Biochemist: The target is a DM2 domain-containing protein from a flowering plant: MDFSSKASYPSIAARHVLRLAQPACLQVAACAAPRPPSTAVKKKREPRGITKPRPVSPAMRDLLGVSEIPRTQALKLIWAYIKEHNLQDPENKKIIVCDEKLKTIFGGRDRVGFLEISGLINPHFLKEVE

The starting design is a 67-residue minibinder: SDEEEALTYASPLQAFSPKQIRDSVREALRRGISARALKRAAREFVPDNEEKYREIARIIDEVDRES

Co-folded model of the target and the binder:
């Protein structure tokens, strides 16, 4: 039994599709190649520390609405929040003008540089405890 | 680590203008973060927006060549 057929479905190579009018053909019966696309879909799964979900502090949970999240996803959501609430300084988008929720995350700071965000959220990623 | 620094510089790029992307990338490269690391990190923030990723990656490559 070969599990080596990693090709995504050979699209129309349904070699078994049409055996029109074969009078006594039973080769078909063998046919059923059970090839579920079970499924070596293209996946690139490389677990990395920054993509692994981690529990977050209550303040981060209040901001993001989740109790655990990968660091990368958290940054993505934080930037979506910043853009949605128009928290970037219009004259310098590298500076974020924190609202009350972000101040809670960013140590009470009114304005933070974009370079500080990932460092300021690091303490909000908790170590897993039983 | 180099990965965490690359993450720091890559995370906001989707929210920046092209000029701001260049400025941020220039600073990251000056600090020793490789263009490859920056692109890998940027991919994590725009996993389903190929056009935005390509724009960011192009700018990274351009700045890297200018340095």
């Amino acid at each position: 039994m070969d599990f080596s057929s990693k090709a995504s479905y050979p699209s129309i190579a349904a070699r078994h599709v049409l055996r029109l009018a074969q009078p006594a053909c039973l080769q078909v019966a063998a046919c059923a190649a059970p090839r579920p696309p079970s499924t070596a879909v293209k996946k690139k799964r490389e677990p990395r520390g920054i993509t692994k979900p981690r529990p977050v502090s209550p303040a981060m949970r209040d901001l993001l609405g989740v109790s655990e999240i990968p660091r990368t996803q958290a940054l993505k959501l934080i930037w979506a929040y910043i853009k949605e609430h128009n928290l970037q300084d219009p004259e310098n988008k590298k500076i974020i003008v924190c609202d009350e929720k972000l101040k809670t995350i960013f140590g009470g700071r009114d304005r933070v540089g974009f370079l500080e965000i990932s460092g300021l959220i690091n303490p909000h990623f908790l170590k897993e405890v039983e | 680590s180099d990965e965490e620094e690359a993450l720091t510089y890559a995370s906001p790029l989707q929210a920046f203008s092209p000029k701001q992307i260049r400025d941020s990338v220039r600073e990251a490269l000056r600090r020793g973060i490789s263009a490859r690391a920056l692109k890998r990190a940027a991919r994590e923030f725009v996993p389903d927006n190929e056009e935005k990723y390509r724009e960011i990656a192009r700018i990274i490559d351009e700045v890297d060549r200018e340095s």

How does it sit on the target?

Structural biologist: All the structures and binding effects here are computed predictions, not laboratory measurements. The binder's first helix makes most of the contact. Its Glu4 forms a salt bridge with target Arg71, Leu7 rests against target Ile50, Arg71, Thr72 and Leu75, Thr8 hydrogen-bonds to target Ser118, and Pro12 lies against target Trp79 and Phe114. From the third helix, binder Phe45 meets target Thr72, Leu75 and Lys76. Each step makes swaps in the parent, the best binder so far.

Biochemist: Besides Pro12 on that aromatic pair, the binder has Pro47 in a loop, grazing target Lys76. Would ordering Pro12Phe with Pro47Tyr give me a better binder?

Structural biologist: No, it is predicted to be worse, so the parent stays. The variant has no reliable placement on the target. Phenylalanine may be too bulky for the site, but neither swap can be singled out.

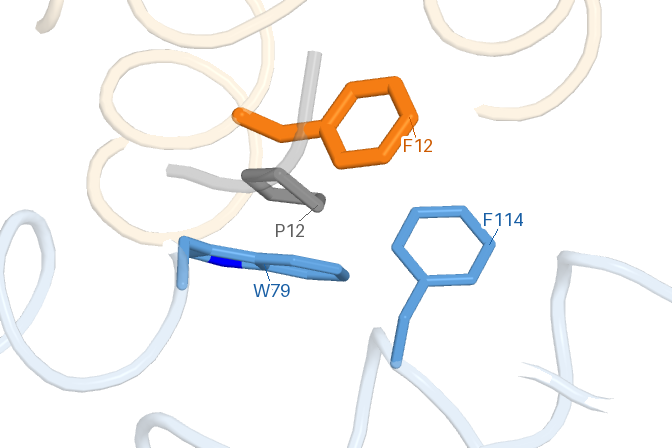
Pro12Phe, with the old side chain in gray, the new one in orange, and target Trp79 and Phe114 in blue. In every panel, a dashed line is a polar contact in that particular model; the discussion ignores those that don't recur across predictions.

Biochemist: Gln20, in the binder's second helix, leans on target Lys94. What happens to binding with Gln20Ile?

Structural biologist: It probably stays level in the prediction, and the parent is kept. Isoleucine touches target Lys94 and Phe114, and binder Phe16 reaches target Trp79, but the added contact brings no evident benefit.

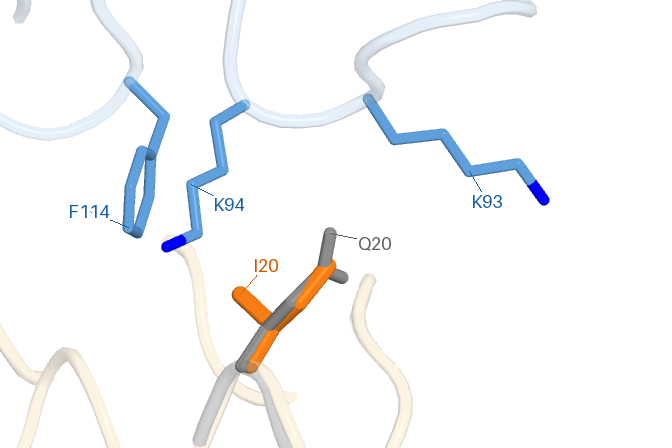
Gln20Ile near target Lys93, Lys94 and Phe114, with the old binder laid onto the new pose.

Biochemist: Binder Glu4 pairs with target Arg71, and binder Ser24 touches target Phe114. Do Glu4Tyr and Ser24Thr together improve, impair or maintain binding?

Structural biologist: They are predicted to improve it, and both carry forward. Tyrosine gives up the salt bridge, settles against target Ile50, Arg71 and Ser118, and hydrogen-bonds to Asn122 and the Ser118 backbone. Thr24 still touches Phe114, while binder Leu7 leaves target Leu75. A large ring with a polar tip plausibly suits this partly greasy site, though the threonine may contribute too.

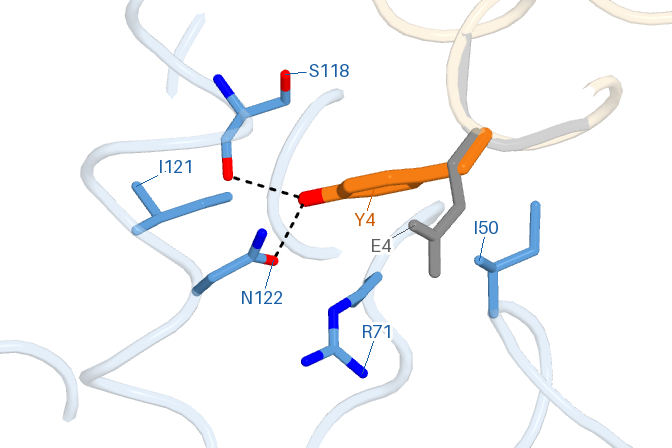
Glu4Tyr among target Ile50, Arg71, Ser118 and Asn122, with the old binder laid onto the new pose.

Biochemist: In this parent, Glu44 on the third helix meets target Lys76 through packing, a salt bridge and a backbone hydrogen bond. Should I prioritize Glu44Val?

Structural biologist: Yes, predicted binding rises, making this the parent. Valine keeps only the packing against Lys76, and binder Phe16 loses target Phe114. The contacts don't explain the gain.

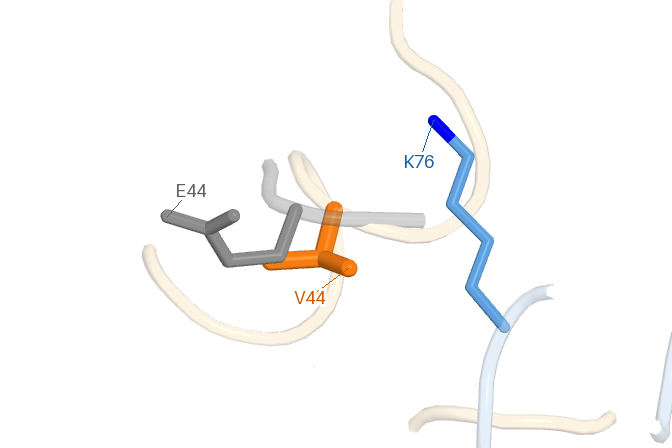
Glu44Val beside target Lys76.

Biochemist: Ser11, on the binder's first helix, now touches and hydrogen-bonds to target Trp79. Would Ser11His give me a better binder?

Structural biologist: No, a worse one by prediction, so serine stays. Histidine keeps the hydrogen bond and touches target Leu75, and binder Ala15 and Phe16 gain contacts. However, binder Tyr4 loses target Ile50, Arg71 and its bond to the Ser118 backbone. The larger side chain may shift the helix at the tyrosine's expense.

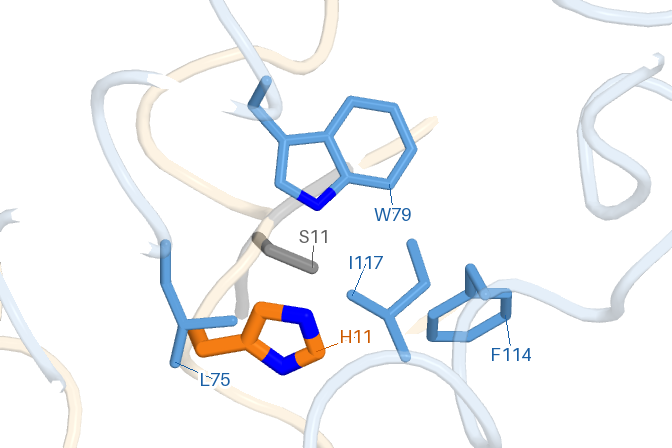
Ser11His among target Leu75, Trp79, Phe114 and Ile117.

Biochemist: Binder Tyr4 sits among target Ile50, Arg71 and Ser118, and binder Tyr9 rests on target Leu115. What happens with Tyr4Asn and Tyr9Lys?

Structural biologist: Predicted binding deteriorates sharply, and the parent stands. No dependable arrangement of the complex emerges. Removing both rings probably strips packing surface from the first helix, though their shares can't be separated.

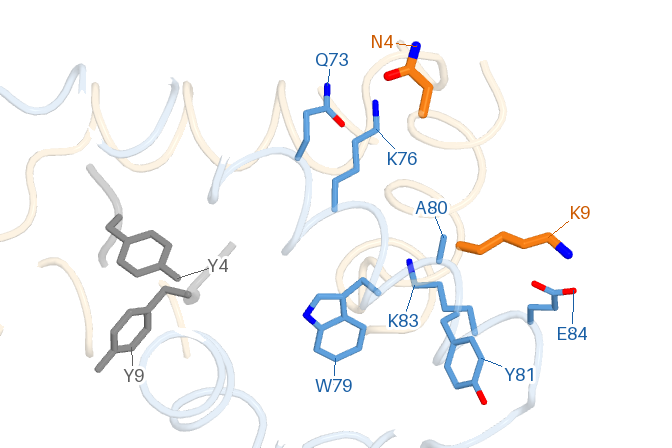
Tyr4Asn and Tyr9Lys laid onto the earlier design's pose, with target residues including Lys76, Trp79 and Lys83.

Biochemist: Tyr4Glu restores the original residue at that site, and Asn49Asp changes a binder loop residue with no stable target contact. What is your estimate for the pair?

Structural biologist: It likely impairs binding, as modelled, so neither is kept. Glu4 regains the salt bridge to target Arg71 and hydrogen-bonds to Ser118, while Asp49 remains unengaged. This suggests that charge pairing is a poor substitute for the ring, although the loop swap could also matter.

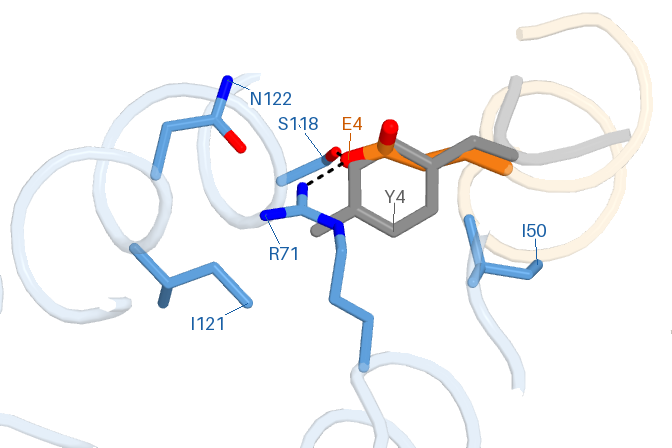
Tyr4Glu among target Ile50, Arg71, Ser118 and Asn122.

Biochemist: Ala15, at the end of the binder's first helix, only brushes target Gln88 and Lys93. Should I prioritize Ala15Asn?

Structural biologist: Yes, computed binding rises, and this becomes the parent. Asn15 lies against target Lys83 and makes a backbone hydrogen bond with target Lys93, while binder Phe16 recovers target Phe114. A longer, polar side chain seems to suit this lysine-rich edge.

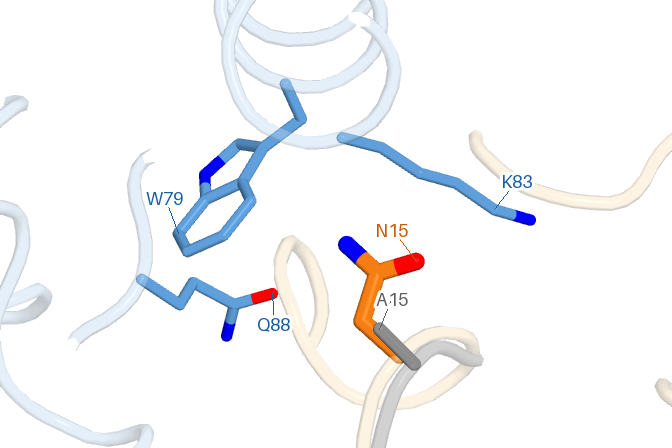
Ala15Asn near target Trp79, Lys83 and Gln88, with the old binder laid onto the new pose.

Biochemist: Binder Glu3 just reaches target Ile50, as binder Pro47 does target Lys76. Would ordering Glu3Val with Pro47Glu get me a better binder?

Structural biologist: No, the prediction is a worse binder, so the parent stays. Val3 packs against Ile50 and Glu47 forms a salt bridge with Lys76. Both look favorable, so the contacts leave the loss unexplained.

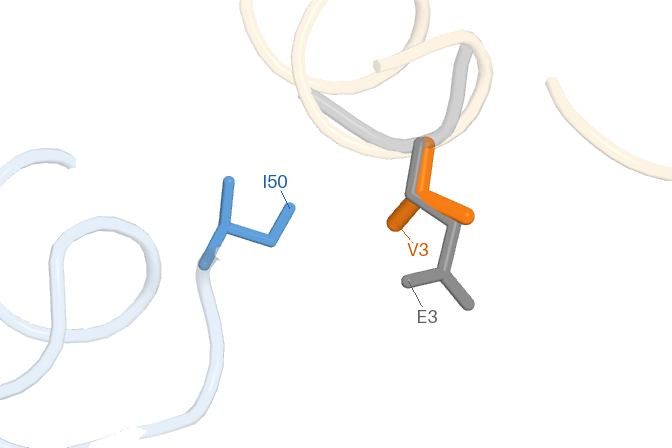
Glu3Val beside target Ile50, with the old binder laid onto the new pose.

Biochemist: With Glu3 still skimming target Ile50, and binder Gln20 now hardly meeting target Lys93, what happens with Glu3Ser and Gln20Tyr?

Structural biologist: Binding is expected to deteriorate, and both are dropped. Ser3 remains marginal. Tyr20 lies against target Lys93 and Lys94, but binder Asn15 loses its backbone bond to Lys93. The ring may disturb that loop, or losing Glu3 may be costly.

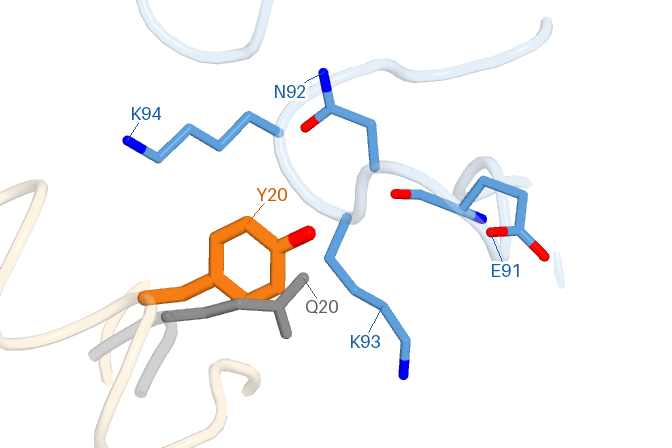
Gln20Tyr beside target Glu91, Asn92, Lys93 and Lys94.

Biochemist: Binder Tyr4 currently contacts target Ile50, Arg71, Leu75 and Ser118, bonding to the serine's backbone. How do you estimate Tyr4Val alone?

Structural biologist: It likely impairs binding in the model, so tyrosine stays. Valine scarcely reaches Ile50, Arg71 or Ser118, and the hydrogen bond disappears. Binder Leu7 regains target Leu75, but binder Val44 loses target Lys76. This single swap supports the tyrosine's importance, probably for its reach and its hydroxyl.

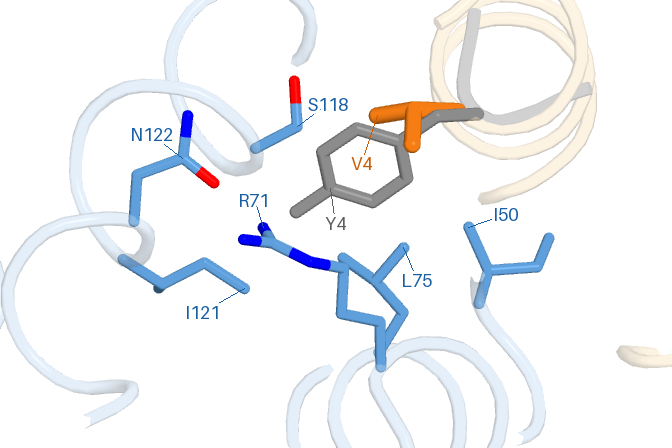
Tyr4Val among target Ile50, Arg71, Leu75 and Ser118.

Biochemist: A helical turn from that tyrosine, binder Leu7 touches target Ile50 and Thr72. Should I prioritize Tyr4Ile with Leu7Val?

Structural biologist: No, predicted binding falls steeply, and the parent is unchanged. Ile4 keeps only Ile50, while Val7 retains both partners. Binder Ser11 loses its packing against target Trp79, and binder Asn15 and Val44 lose contacts too. Beta-branched residues are less favorable in helices than leucine, which may compound the loss of the ring.

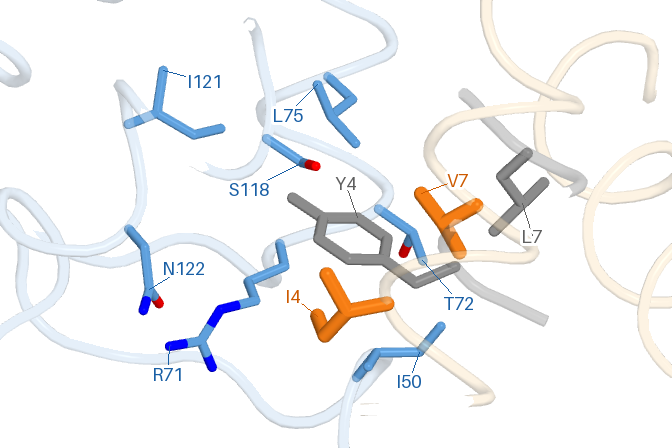
Tyr4Ile and Leu7Val among target Ile50, Arg71, Thr72, Leu75 and Ser118.

Biochemist: Binder Pro47 still only grazes target Lys76. Would Pro47Glu by itself give me a better binder?

Structural biologist: Yes, it is predicted to be better, and becomes the parent. Glu47 forms the salt bridge with Lys76, the likely source of the gain, and binder Leu7 picks up target Leu75. Since this swap fares worse with Glu3Val on the same parent, the valine looks responsible for that loss.

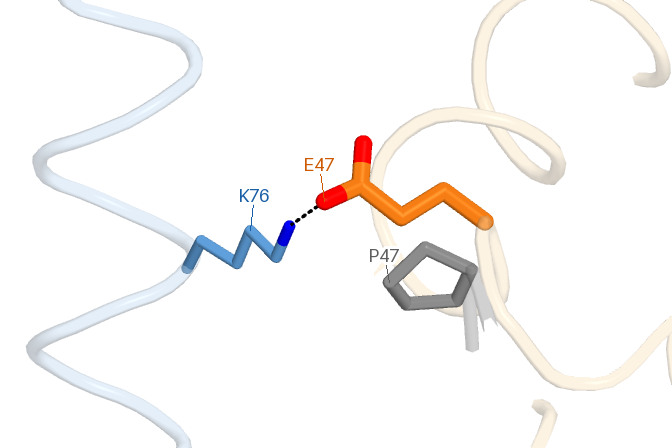
Pro47Glu beside target Lys76.

Biochemist: Asp23, on the binder's second helix, has no lasting contact with the target. What happens with Asp23Glu?

Structural biologist: Modelled binding stays about level, so aspartate remains. The longer side chain forms a salt bridge with target Lys94, but perhaps the attraction only repays the cost of shedding water and fixing flexible side chains.

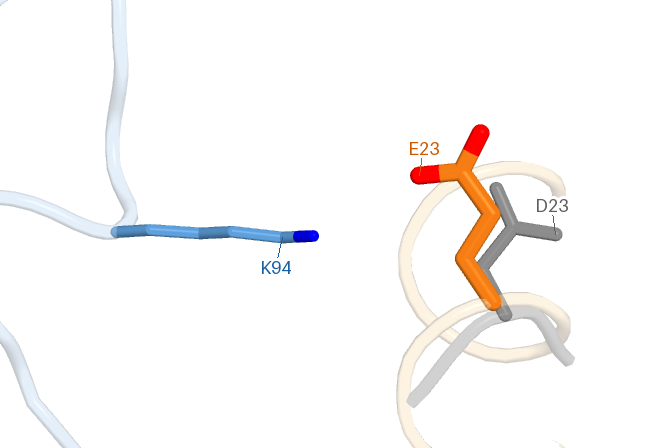
Asp23Glu beside target Lys94.

Biochemist: Binder Glu47 now pairs with target Lys76. Does Glu47Ile improve, impair or maintain binding?

Structural biologist: It is predicted to impair binding greatly, so glutamate stays. Isoleucine makes only glancing contact with Lys76, as proline does. That suggests the charge is what counts at this loop position.

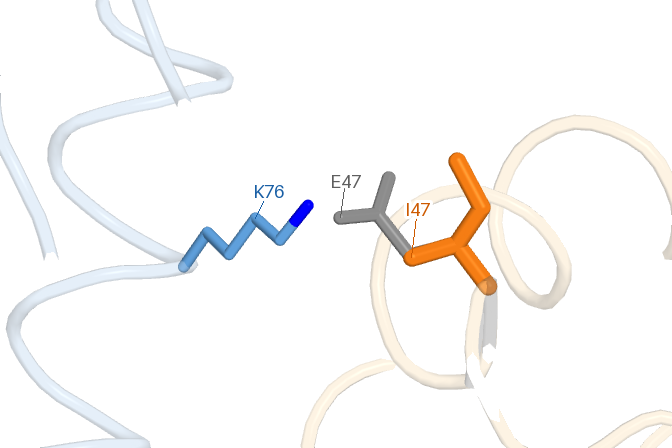
Glu47Ile beside target Lys76, with the old binder laid onto the new pose.

Biochemist: In this parent, neither Gln20 nor the loop residue Val46 contacts the target consistently. Should I prioritize Gln20Glu with Val46Thr?

Structural biologist: Yes, expected binding rises, and both are kept. Glu20 forms a salt bridge with target Lys93, while Thr46 finds no regular partner. The charge pair is the more visible explanation, but threonine could help by shaping the loop.

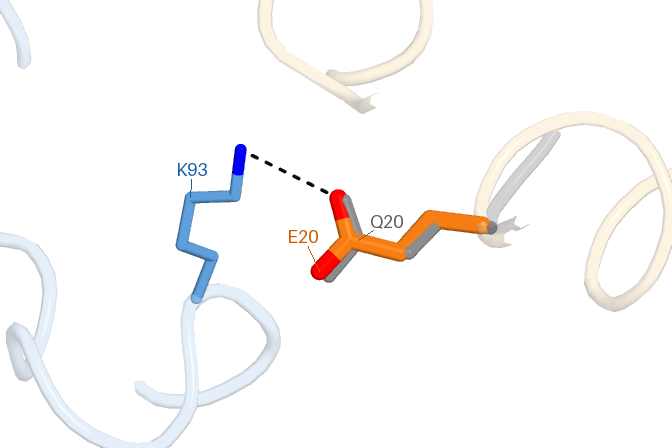
Gln20Glu beside target Lys93.

Biochemist: Which design is best overall?

Structural biologist: That one, which is predicted to bind far better than the start. It carries Glu4Tyr, Ala15Asn, Gln20Glu, Ser24Thr, Glu44Val, Val46Thr and Pro47Glu, and its interface is modelled with confidence.

Its sequence is: SDEYEALTYASPLQNFSPKEIRDTVREALRRGISARALKRAARVFTEDNEEKYREIARIIDEVDRES

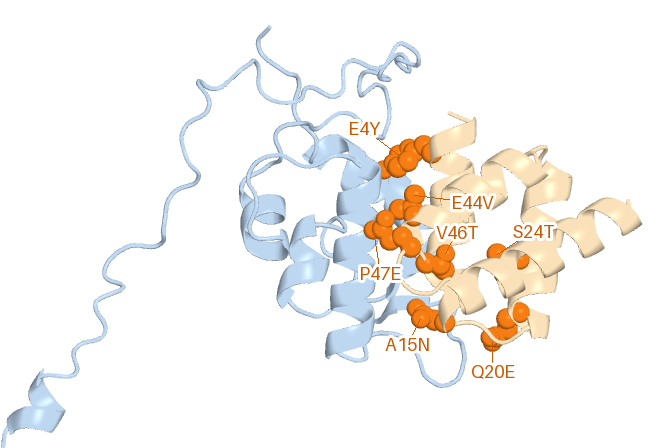
The final complex, with the target pale blue, the binder pale orange, and side chains that differ from the start as orange spheres.

Biochemist: So what does this target want from a binder?

Structural biologist: The predictions favor a first helix with tyrosine at position 4, spanning target Ile50, Arg71 and Leu75 and bonding to the Ser118 backbone. Along that helix they favor a small serine at 11 against target Trp79 and a polar asparagine at 15 by target Lys83 and Lys93. Binder Leu7, Thr8, Tyr9, Pro12, Phe16, Thr24 and Phe45 supply further packing, though none is varied alone.

They also favor glutamate at 47, facing target Lys76, and, less certainly, at 20, facing target Lys93. Salt bridges depend on placement: one from position 23 adds nothing evident, and valine outdoes a paired glutamate at 44.

Swaps to avoid include smaller residues at 4, histidine at 11, isoleucine at 47 and probably valine at 3, as well as aromatic rings at 12 and 47 together.